Designing an antibody Fv against a Fusobacterium SH3b domain-containing protein

Target, an SH3b domain-containing protein from Fusobacterium (possibly one domain of it): MKKILMFMMFLILSLTSLAERFVVSSKDGYANLRKEATTNSKVIMKVDNSTQITLLFKNGDWYYVEIFKNNPLLYAEGYIHKSQLELHPETYVVFSKDGYANLRRGTTINSEILDVLDNGEYVTKLDEVGEWYRVEYAAFDGGYIHKSQLKKYTK

Starting antibody: VH: QVQLVQSGGEVKKPGASVKVSCKASGYHLRDLNLSWVRQAPGQGLEWMGWIKGGRRRPNYEQKFQGRVTMTTDTSTGTAYMELRSLTSDDTAVYYCARTRGFYSGGHYAYMILVWGQGTTVTVSS VL: DIQLTQSPDSLAVSLGERATINCKSSQSLFHSNLGINSLAWYQQKPGQPPKLLIYWASNRRSGVPDRFSGSGSGTDFTLTISSLQAEDVAVYYCQQGLTDILTFGGGTKVDIK

Predicted structure:
């Protein structure tokens, strides 16, 4: 395997994190969560527009996702066709001169560091507190990154 | 489909260590909370701890604190559990297990969605 | 740590009859912010890993037969198999996930009478 190709493959692997978050966005006002990756498959539930989606893996045009549906609160997994999804509108990417950003418990540089995120990693902004964004990253709720270390994601 | 595939069974002598691997396929390890759970022959399930993806500290059950190390390697999608200073009481099937739910208001609503196939560890002289 | 006590330890039930398994927690498992109880039920067939049946006390995991149901709240929970089938011979475990230390009940072995 060529040295350049191996380097690109390692770089691609490090950047292929499925940290992207989606929301349901459909002309019908909902998407069908299905048991199989086909329009002929059983519909497990209808998922309203704006519902947040965690992508687990892709199977062609079908995304296998997990959902925490409200009213009532339920957990579900299944396939949604990618045409009924869009990237979360509050997606940000770590972009720091240091090459990383600290995810902190509070809104000061002295606050406990919960995790370290490399440049190119995605977060979802939940709130802004002064010079800090409260973000969701991975399966965790609540952490702060200084907004100077983030850029809003644009295609 | 999401799967957790564990390393093969092992036979160890008392005082040795064992390191069990758990490969997560179908999704990114950084998004996971992986528990390790063991089951001695004829016994119930015993939760040992969990490790969240990223560079976070593992959370160990007190019984195993000081003897267990849980790690992840996100580049290979593999988690590891090492148990040191083995005795015959450590003979068990060891499971890695995807833990999922909510954290809100200082409390969790966690469940275990996916279990690995288990790794039998036998400790005998 | 939150302790879970299952009863009975073992149970023999005729095919087609109802099996009832209890789980009692040392503390309330009610998650006030989410309005759910942080309790799950697992089935473990011989030689297999456990499988999630019921989550948050009463929600059936997708693909689990509807003869399995969970009920209860606070400290007292029940798993019911409405009409026992041969393939339901297993050990059943409850599990709490309210704290960052997960705990399991001791298990209930279900056999055919």
């Amino acid at each position: 395997m060529k040295k350049i190709l191996m380097f690109m493959m390692f770089l691609i692997l490090s950047l292929t994190s499925l940290a992207e978050r989606f929301v349901v966005s459909s002309k019908d006002g909902y998407a069908n969560l299905r048991k199989e990756a086909t329009t002929n498959s059983k519909v497990i539930m209808k998922v309203d527009n704006s519902t947040q989606i965690t992508l687990l893996f892709k199977n062609g045009d079908w995304y296998y996702v997990e959902i925490f549906k409200n009213n009532p609160l339920l957990y579900a997994e299944g396939y949604i066709h990618k045409s009924q999804l869009e990237l979360h509108p509050e997606t940000y990417v770590v972009f720091s001169k240091d090459g990383y950003a600290n995810l902190r418990r509070g809104t000061t540089i002295n606050s406990e560091i919960l995790d370290v995120l490399d440049n190119g990693e995605y977060v979802t902004k939940l709130d802004e507190v002064g010079e800090w964004y409260r973000v969701e990253y991975a399966a965790f709720d609540g952490g702060y990154i200084h907004k100077s270390q983030l850029k809003k994601y644009t295609k | 489909q999401v799967q957790l595939v564990q390393s093969g069974g092992e036979v160890k002598k008392p005082g040795a260590s064992v390191k069990v691997s758990c490969k997560a396929s179908g999704y990114h390890l950084r998004d996971l909370n992986l528990s390790w759970v063991r089951q001695a022959p004829g016994q119930g399930l015993e939760w040992m701890g969990w490790i969240k993806g990223g560079r976070r500290r593992p959370n160990y059950e007190q019984k195993f604190q000081g003897r267990v190390t849980m790690t992840t390697d996100t580049s290979t999608g593999t988690a590891y559990m090492e148990l040191r200073s083995l005795t015959s009481d450590d003979t068990a099937v060891y499971y890695c297990a995807r833990t999922r739910g909510f954290y809100s208001g200082g409390h969790y609503a966690y469940m275990i969605l996916v279990w690995g196939q288990g790794t039998t560890v036998t400790v005998s002289s | 740590d939150i302790q879970l006590t299952q009863s009975p330890d073992s149970l023999a039930v005729s095919l087609g009859e109802r099996a009832t398994i209890n789980c009692k927690s040392s503390q309330s498992l009610f998650h006030s912010n989410l309005g759910i109880n942080s309790l799950a039920w697992y089935q473990q067939k011989p030689g297999q890993p456990p499988k999630l049946l019921i989550y948050w006390a009463s929600n059936r995991r997708s693909g689990v037969p509807d003869r399995f149901s969970g009920s209860g709240s606070g400290t007292d929970f029940t798993l019911t198999i409405s009409s026992l089938q041969a393939e339901d011979v297993a050990v059943y475990y409850c599990q709490q996930g309210l704290t960052d230390i997960l705990t399991f009940g001791g298990g209930t072995k279900v056999d055919i009478k």

The site combines a hydrophobic stretch of the target (Leu56, Phe57, Phe68, Leu73, Tyr75), acidic residues such as Glu66, Glu77, Asp115 and Glu121, the basic Arg105, and a loop from Tyr137 to Gly142. Antibody residues are marked heavy-chain or light-chain and numbered sequentially along each chain. All structures and binding outcomes here are computed predictions, not measurements. Each variant is compared with the current lead, initially the starting antibody.

What happens with heavy-chain Gly26Lys, Arg30Glu and Tyr103Met plus light-chain Leu34Ala?

Prediction: This variant is more likely to bind, by the model, and becomes the current lead. In CDR-H3, heavy-chain Tyr103 only grazed target Asp141. The flexible methionine settles against target Arg105, Gly142, Gly143 and Tyr144, while its backbone hydrogen-bonds to Arg134 and Asp141. Heavy-chain Lys26 rests on target Phe57, heavy-chain position 30 loses its salt bridge to target Glu121, and light-chain Ala34 scarcely reaches target Leu73. The pose shifts, pairing heavy-chain Arg55, Arg98 and Arg100 with target Glu121, Glu77 and Glu136, respectively. No single substitution can take the credit, and all four carry forward.

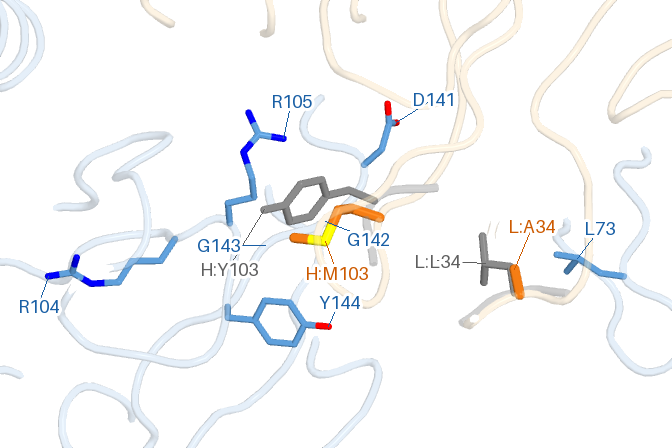
Heavy-chain Tyr103Met and light-chain Leu34Ala near target Leu73, Arg105 and Tyr144, with the old binder laid onto the new pose, old side chains gray, new ones orange and target residues blue. The close-ups each come from a single predicted structure, whose polar contacts are dashed; the text goes by what most predictions agree on, which may be fewer bonds.

How does the lead respond to heavy-chain Tyr27Trp, Arg98Ser, Ser104Ala and Tyr110Arg?

Prediction: The set is predicted to destabilize the complex greatly. Heavy-chain Arg98 formed salt bridges with target Glu66 and Glu77, whereas the short, neutral serine makes no lasting contact. Heavy-chain Ala104 loosens contact with target Arg134, heavy-chain Trp27 stays on target Leu56, and heavy-chain Arg110 pairs with target Asp141. The lost salt bridges are a plausible cause.

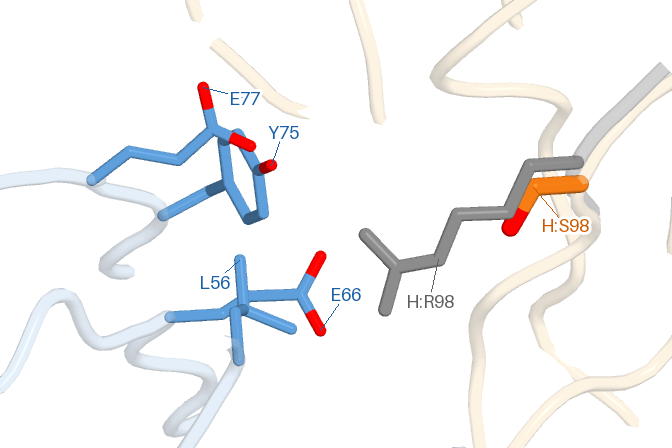
Heavy-chain Arg98Ser with target Leu56, Glu66, Tyr75 and Glu77.

What does light-chain Asp100Glu do alone?

Prediction: By the model, binding is about as likely as before, and the lead stays. Either acid forms a salt bridge with target Arg105, suggesting that this contact tolerates the extra length.

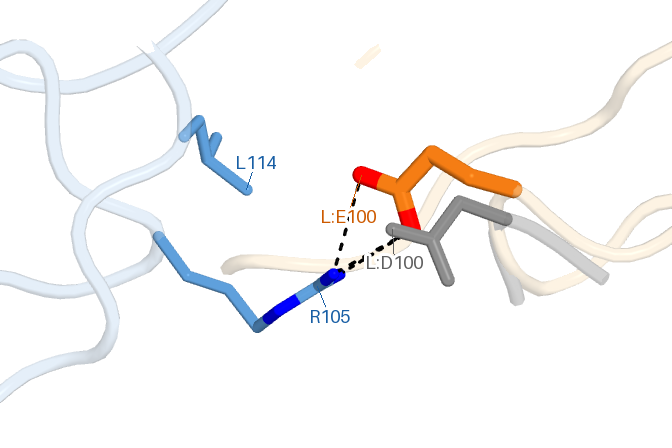
Light-chain Asp100Glu with target Arg105 and Leu114.

What follows from heavy-chain Lys26Gly, Lys52Gln, Arg57Lys and Arg100Leu?

Prediction: This variant is far less likely to bind, by the model. It cannot be placed reliably, so its contacts are unknown. In the lead, heavy-chain Arg100 pairs with target Glu66, Glu136 and Asp141, and the replaced lysines touch target Phe57, Ala139 and Phe140. Removing so much positive charge probably suits this acidic site poorly.

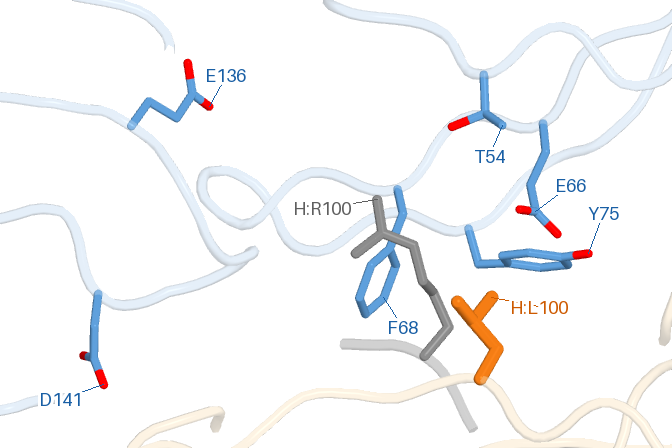
Heavy-chain Arg100Leu with target Glu66, Phe68, Glu136 and Asp141.

What about heavy-chain Arg100Leu by itself?

Prediction: It is predicted to destabilize the complex severely. Leucine lies against target Phe68 and Tyr75 but cannot form arginine's salt bridges. The pose shifts, and heavy-chain Arg98 also loses target Glu77. Hydrophobic contact apparently cannot replace charge pairing here.

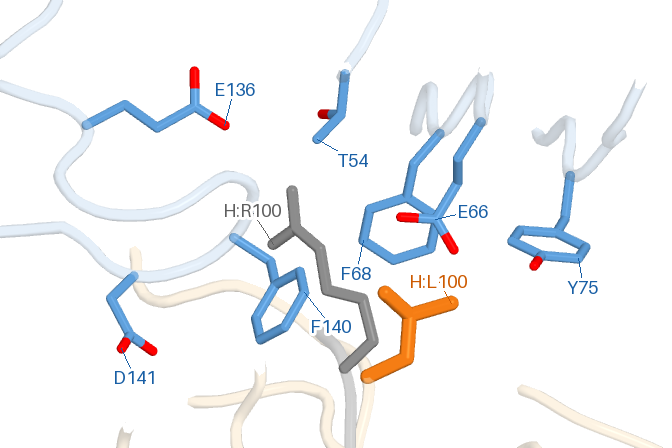
Heavy-chain Arg100Leu with target Glu66, Phe68, Tyr75 and Phe140.

How do heavy-chain Lys26Gly, Arg57Lys, Arg100Leu and Gly101Ile fare together?

Prediction: The model makes this variant far less likely to bind. Heavy-chain Leu100 again gives up the salt bridges, and heavy-chain Ile101 lacks glycine's backbone hydrogen bond to target Asp141. The other replacements make little or no contact in the shifted pose. Given its effect alone, heavy-chain Arg100Leu could account for the result.

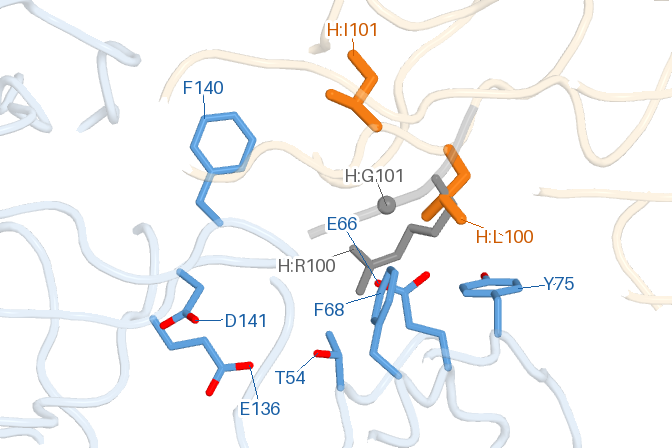
Heavy-chain Arg100Leu and Gly101Ile with target Glu66, Phe68 and Asp141.

What comes of heavy-chain Glu30Ser, Asp31Leu and Ser104Phe with light-chain Ile36Asn?

Prediction: Binding is less likely, by the model. Heavy-chain Leu31 gains contact with target Leu18, Glu20, Leu55 and Leu56, while heavy-chain Ser30 stays peripheral. Heavy-chain position 104 leaves target Arg134 for Phe68, and the polar light-chain Asn36 lets go of target Leu73. As the pose moves, heavy-chain Arg100 loses target Phe68, Glu136 and Asp141. These losses seem to outweigh the new packing.

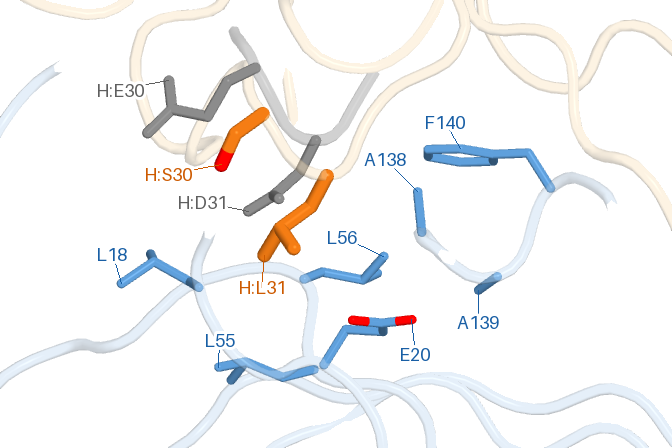
Heavy-chain Asp31Leu and Glu30Ser with target Leu18, Glu20, Leu55 and Leu56.

What if the substitutions are heavy-chain Asp31Asn, Arg56His, Arg98His and Tyr110Ile?

Prediction: Together they are predicted to destabilize the complex greatly. Heavy-chain His98 offers a hydrogen bond to target Glu66 in place of salt bridges to Glu66 and Glu77. Heavy-chain Ile110 loses tyrosine's hydrogen bond to target Asp141, and the pose shifts. A new hydrogen bond from heavy-chain Asn31 to the backbone of target Leu55 apparently cannot compensate. Heavy-chain position 56 has no persistent contact either way.

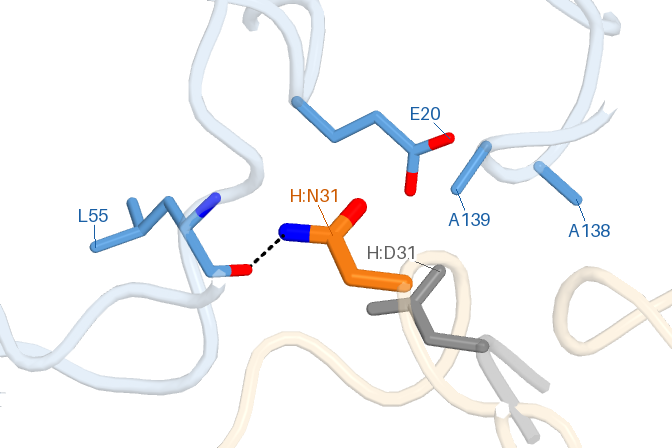
Heavy-chain Asp31Asn with target Glu20, Leu55, Ala138 and Ala139.

What does heavy-chain Asp31Ile do alone?

Prediction: It is predicted to stabilize the complex, and this variant becomes the current lead. Aspartate only brushed target Glu20, Ala138 and Ala139, whereas isoleucine sits against Leu56. Heavy-chain Tyr27 also takes over from heavy-chain Val2 on target Phe57. The gain plausibly comes from hydrophobic contact and from removing an acid near another acid. Leucine reached the same patch earlier, but its companion substitutions may have masked any benefit.

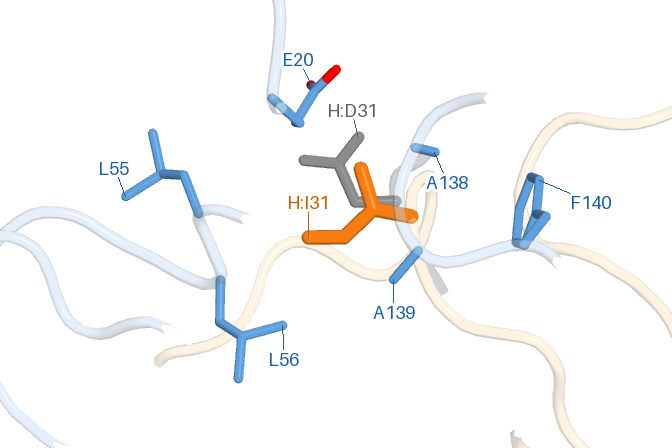
Heavy-chain Asp31Ile with target Glu20, Leu55, Leu56 and Ala139.

How does this lead respond to heavy-chain Arg100Lys, Phe102Leu, Met103Arg and Ser104Trp?

Prediction: The variant is less likely to bind, by the model. Heavy-chain Lys100 keeps the salt bridge to target Glu66, and heavy-chain Leu102 still meets target Phe68. In a shifted pose, however, heavy-chain Arg103 leaves methionine's niche for target Leu114 and Asp115, while heavy-chain Trp104 lies on target Phe140 and Gly142 instead of Arg134. A niche bordered by target Arg105 and Arg134 may disfavor another positive charge.

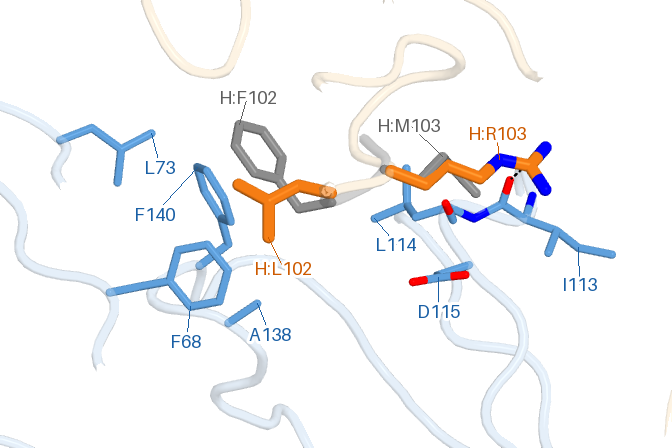
Heavy-chain Met103Arg and Phe102Leu near target Phe68, Leu114 and Asp115, with the old binder laid onto the new pose.

What happens with heavy-chain Ile31Leu, Leu32Ile and Arg55Phe plus light-chain Asp100Glu?

Prediction: The combination is predicted to destabilize the complex. Heavy-chain Phe55 nestles among target Leu103, Tyr137 and Phe140 but forfeits arginine's salt bridges to Asp115 and Glu121 and its hydrogen bond to the Val116 backbone. Heavy-chain Leu31 keeps target Leu56, heavy-chain Ile32 is marginal, and light-chain Glu100 retains target Arg105. The lost polar contacts may matter more than the added packing.

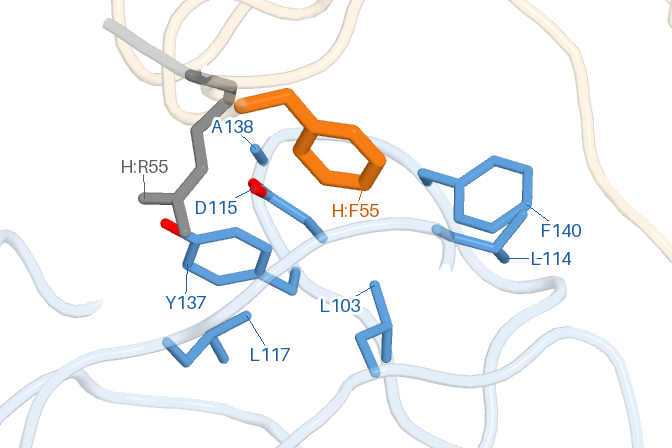
Heavy-chain Arg55Phe with target Leu103, Asp115, Tyr137 and Phe140.

What follows from heavy-chain Gly101Arg, Ser104Thr, Tyr108Phe and Leu113Ser?

Prediction: By the model, binding becomes far less likely. No dependable pose emerges to explain why. Judging from the lead, heavy-chain Phe108 would lack the hydroxyl for hydrogen bonding to target Arg105, heavy-chain Ser113 would offer target Tyr75 less hydrophobic surface, and arginine in place of glycine might distort CDR-H3.

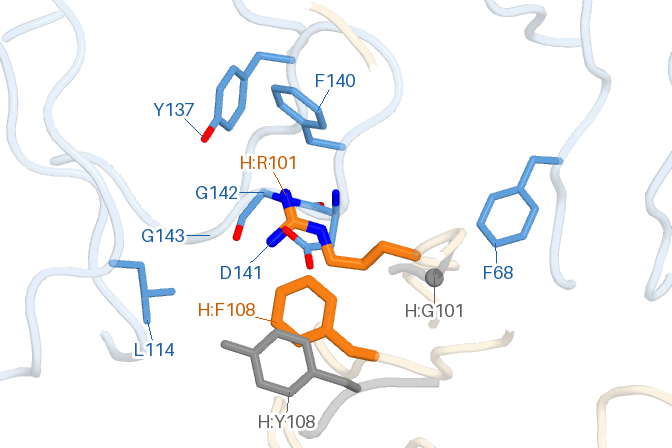
Heavy-chain Gly101Arg and Tyr108Phe near target Phe68, Phe140 and Asp141, with the variant laid onto the earlier design's pose.

How do heavy-chain Leu32Asp, Ser104Asn and Leu113Asn fare with light-chain Tyr55Arg?

Prediction: They are predicted to destabilize the complex severely. Heavy-chain Leu113 and light-chain Tyr55 both leaned on target Tyr75. The asparagine now hardly reaches it, and the arginine keeps contact but loses the hydrogen bond to its backbone. Heavy-chain Asp32 and Asn104 find no steady partner, and the pose shifts, drawing heavy-chain Arg100 off target Phe68. Polar replacements around this aromatic patch probably contribute.

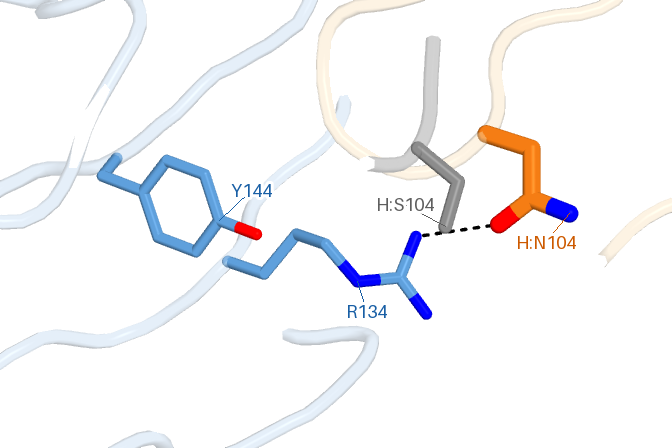
Heavy-chain Ser104Asn with target Arg134 and Tyr144.

What does heavy-chain Tyr108Asn do alone?

Prediction: It leaves the antibody less likely to bind, by the model. Tyrosine lay against target Arg105 and hydrogen-bonded to it, while asparagine only skims it. Hydrogen bonds from heavy-chain Met103 to target Arg134 and from heavy-chain Tyr110 to target Asp141 also disappear, suggesting that the ring both supplies reach and supports the surrounding loop.

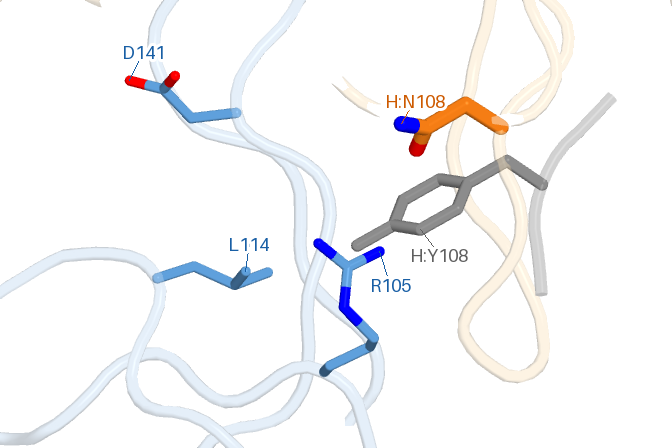
Heavy-chain Tyr108Asn with target Arg105, Leu114 and Asp141.

What comes of heavy-chain Ile31Val, Arg55Leu, Gly101Pro and Phe102Trp?

Prediction: This variant is far less likely to bind, by the model. Heavy-chain Val31 and Trp102 retain target Leu56 and Phe68, respectively, but heavy-chain Leu55 loses the salt bridges to target Asp115 and Glu121. Heavy-chain Pro101 makes little contact yet may constrain CDR-H3, where Met103 loses its hold on target Arg105 and Arg134. The individual effects cannot be separated.

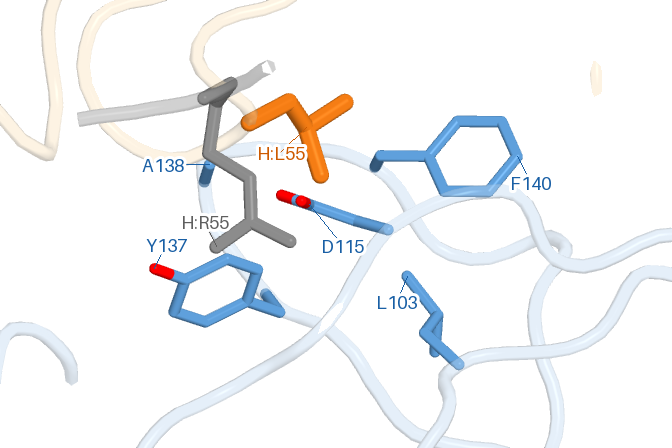
Heavy-chain Arg55Leu near target Asp115, Tyr137 and Phe140, with the old binder laid onto the new pose.

The best design overall carries heavy-chain Gly26Lys, Arg30Glu, Asp31Ile and Tyr103Met with light-chain Leu34Ala. Its interface is confidently modelled, and it is predicted to be more likely to bind than the starting antibody.

Final antibody: VH: QVQLVQSGGEVKKPGASVKVSCKASKYHLEILNLSWVRQAPGQGLEWMGWIKGGRRRPNYEQKFQGRVTMTTDTSTGTAYMELRSLTSDDTAVYYCARTRGFMSGGHYAYMILVWGQGTTVTVSS VL: DIQLTQSPDSLAVSLGERATINCKSSQSLFHSNAGINSLAWYQQKPGQPPKLLIYWASNRRSGVPDRFSGSGSGTDFTLTISSLQAEDVAVYYCQQGLTDILTFGGGTKVDIK

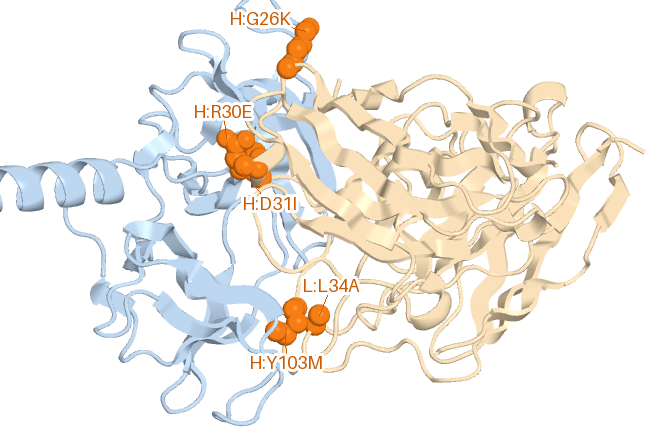
The whole final complex, with the target pale blue, the binder pale orange and side chains that differ from the start as orange spheres.

The predictions favor positive charge facing the target's acids: heavy-chain Arg100 at target Glu66, heavy-chain Arg98 at target Glu66 and Glu77, and heavy-chain Arg55 at target Asp115 and Glu121. The evidence is firmest for heavy-chain Arg100, the only one of these replaced alone.

They also favor hydrophobic heavy-chain Ile31 against target Leu56 and the long, hydrogen-bonding heavy-chain Tyr108 against target Arg105, where light-chain position 100 can supply either acid. Combined substitutions suggest keeping flexible, uncharged heavy-chain Met103 beside target Gly142 to Tyr144, and covering target Leu73 and Tyr75 with light-chain Ile36, light-chain Tyr55 and heavy-chain Leu113. The predictions argue against trading the arginines' salt bridges for hydrophobic contact, putting polar side chains on the hydrophobic patch, or pulling CDR-H3 away from target Arg105 and Arg134.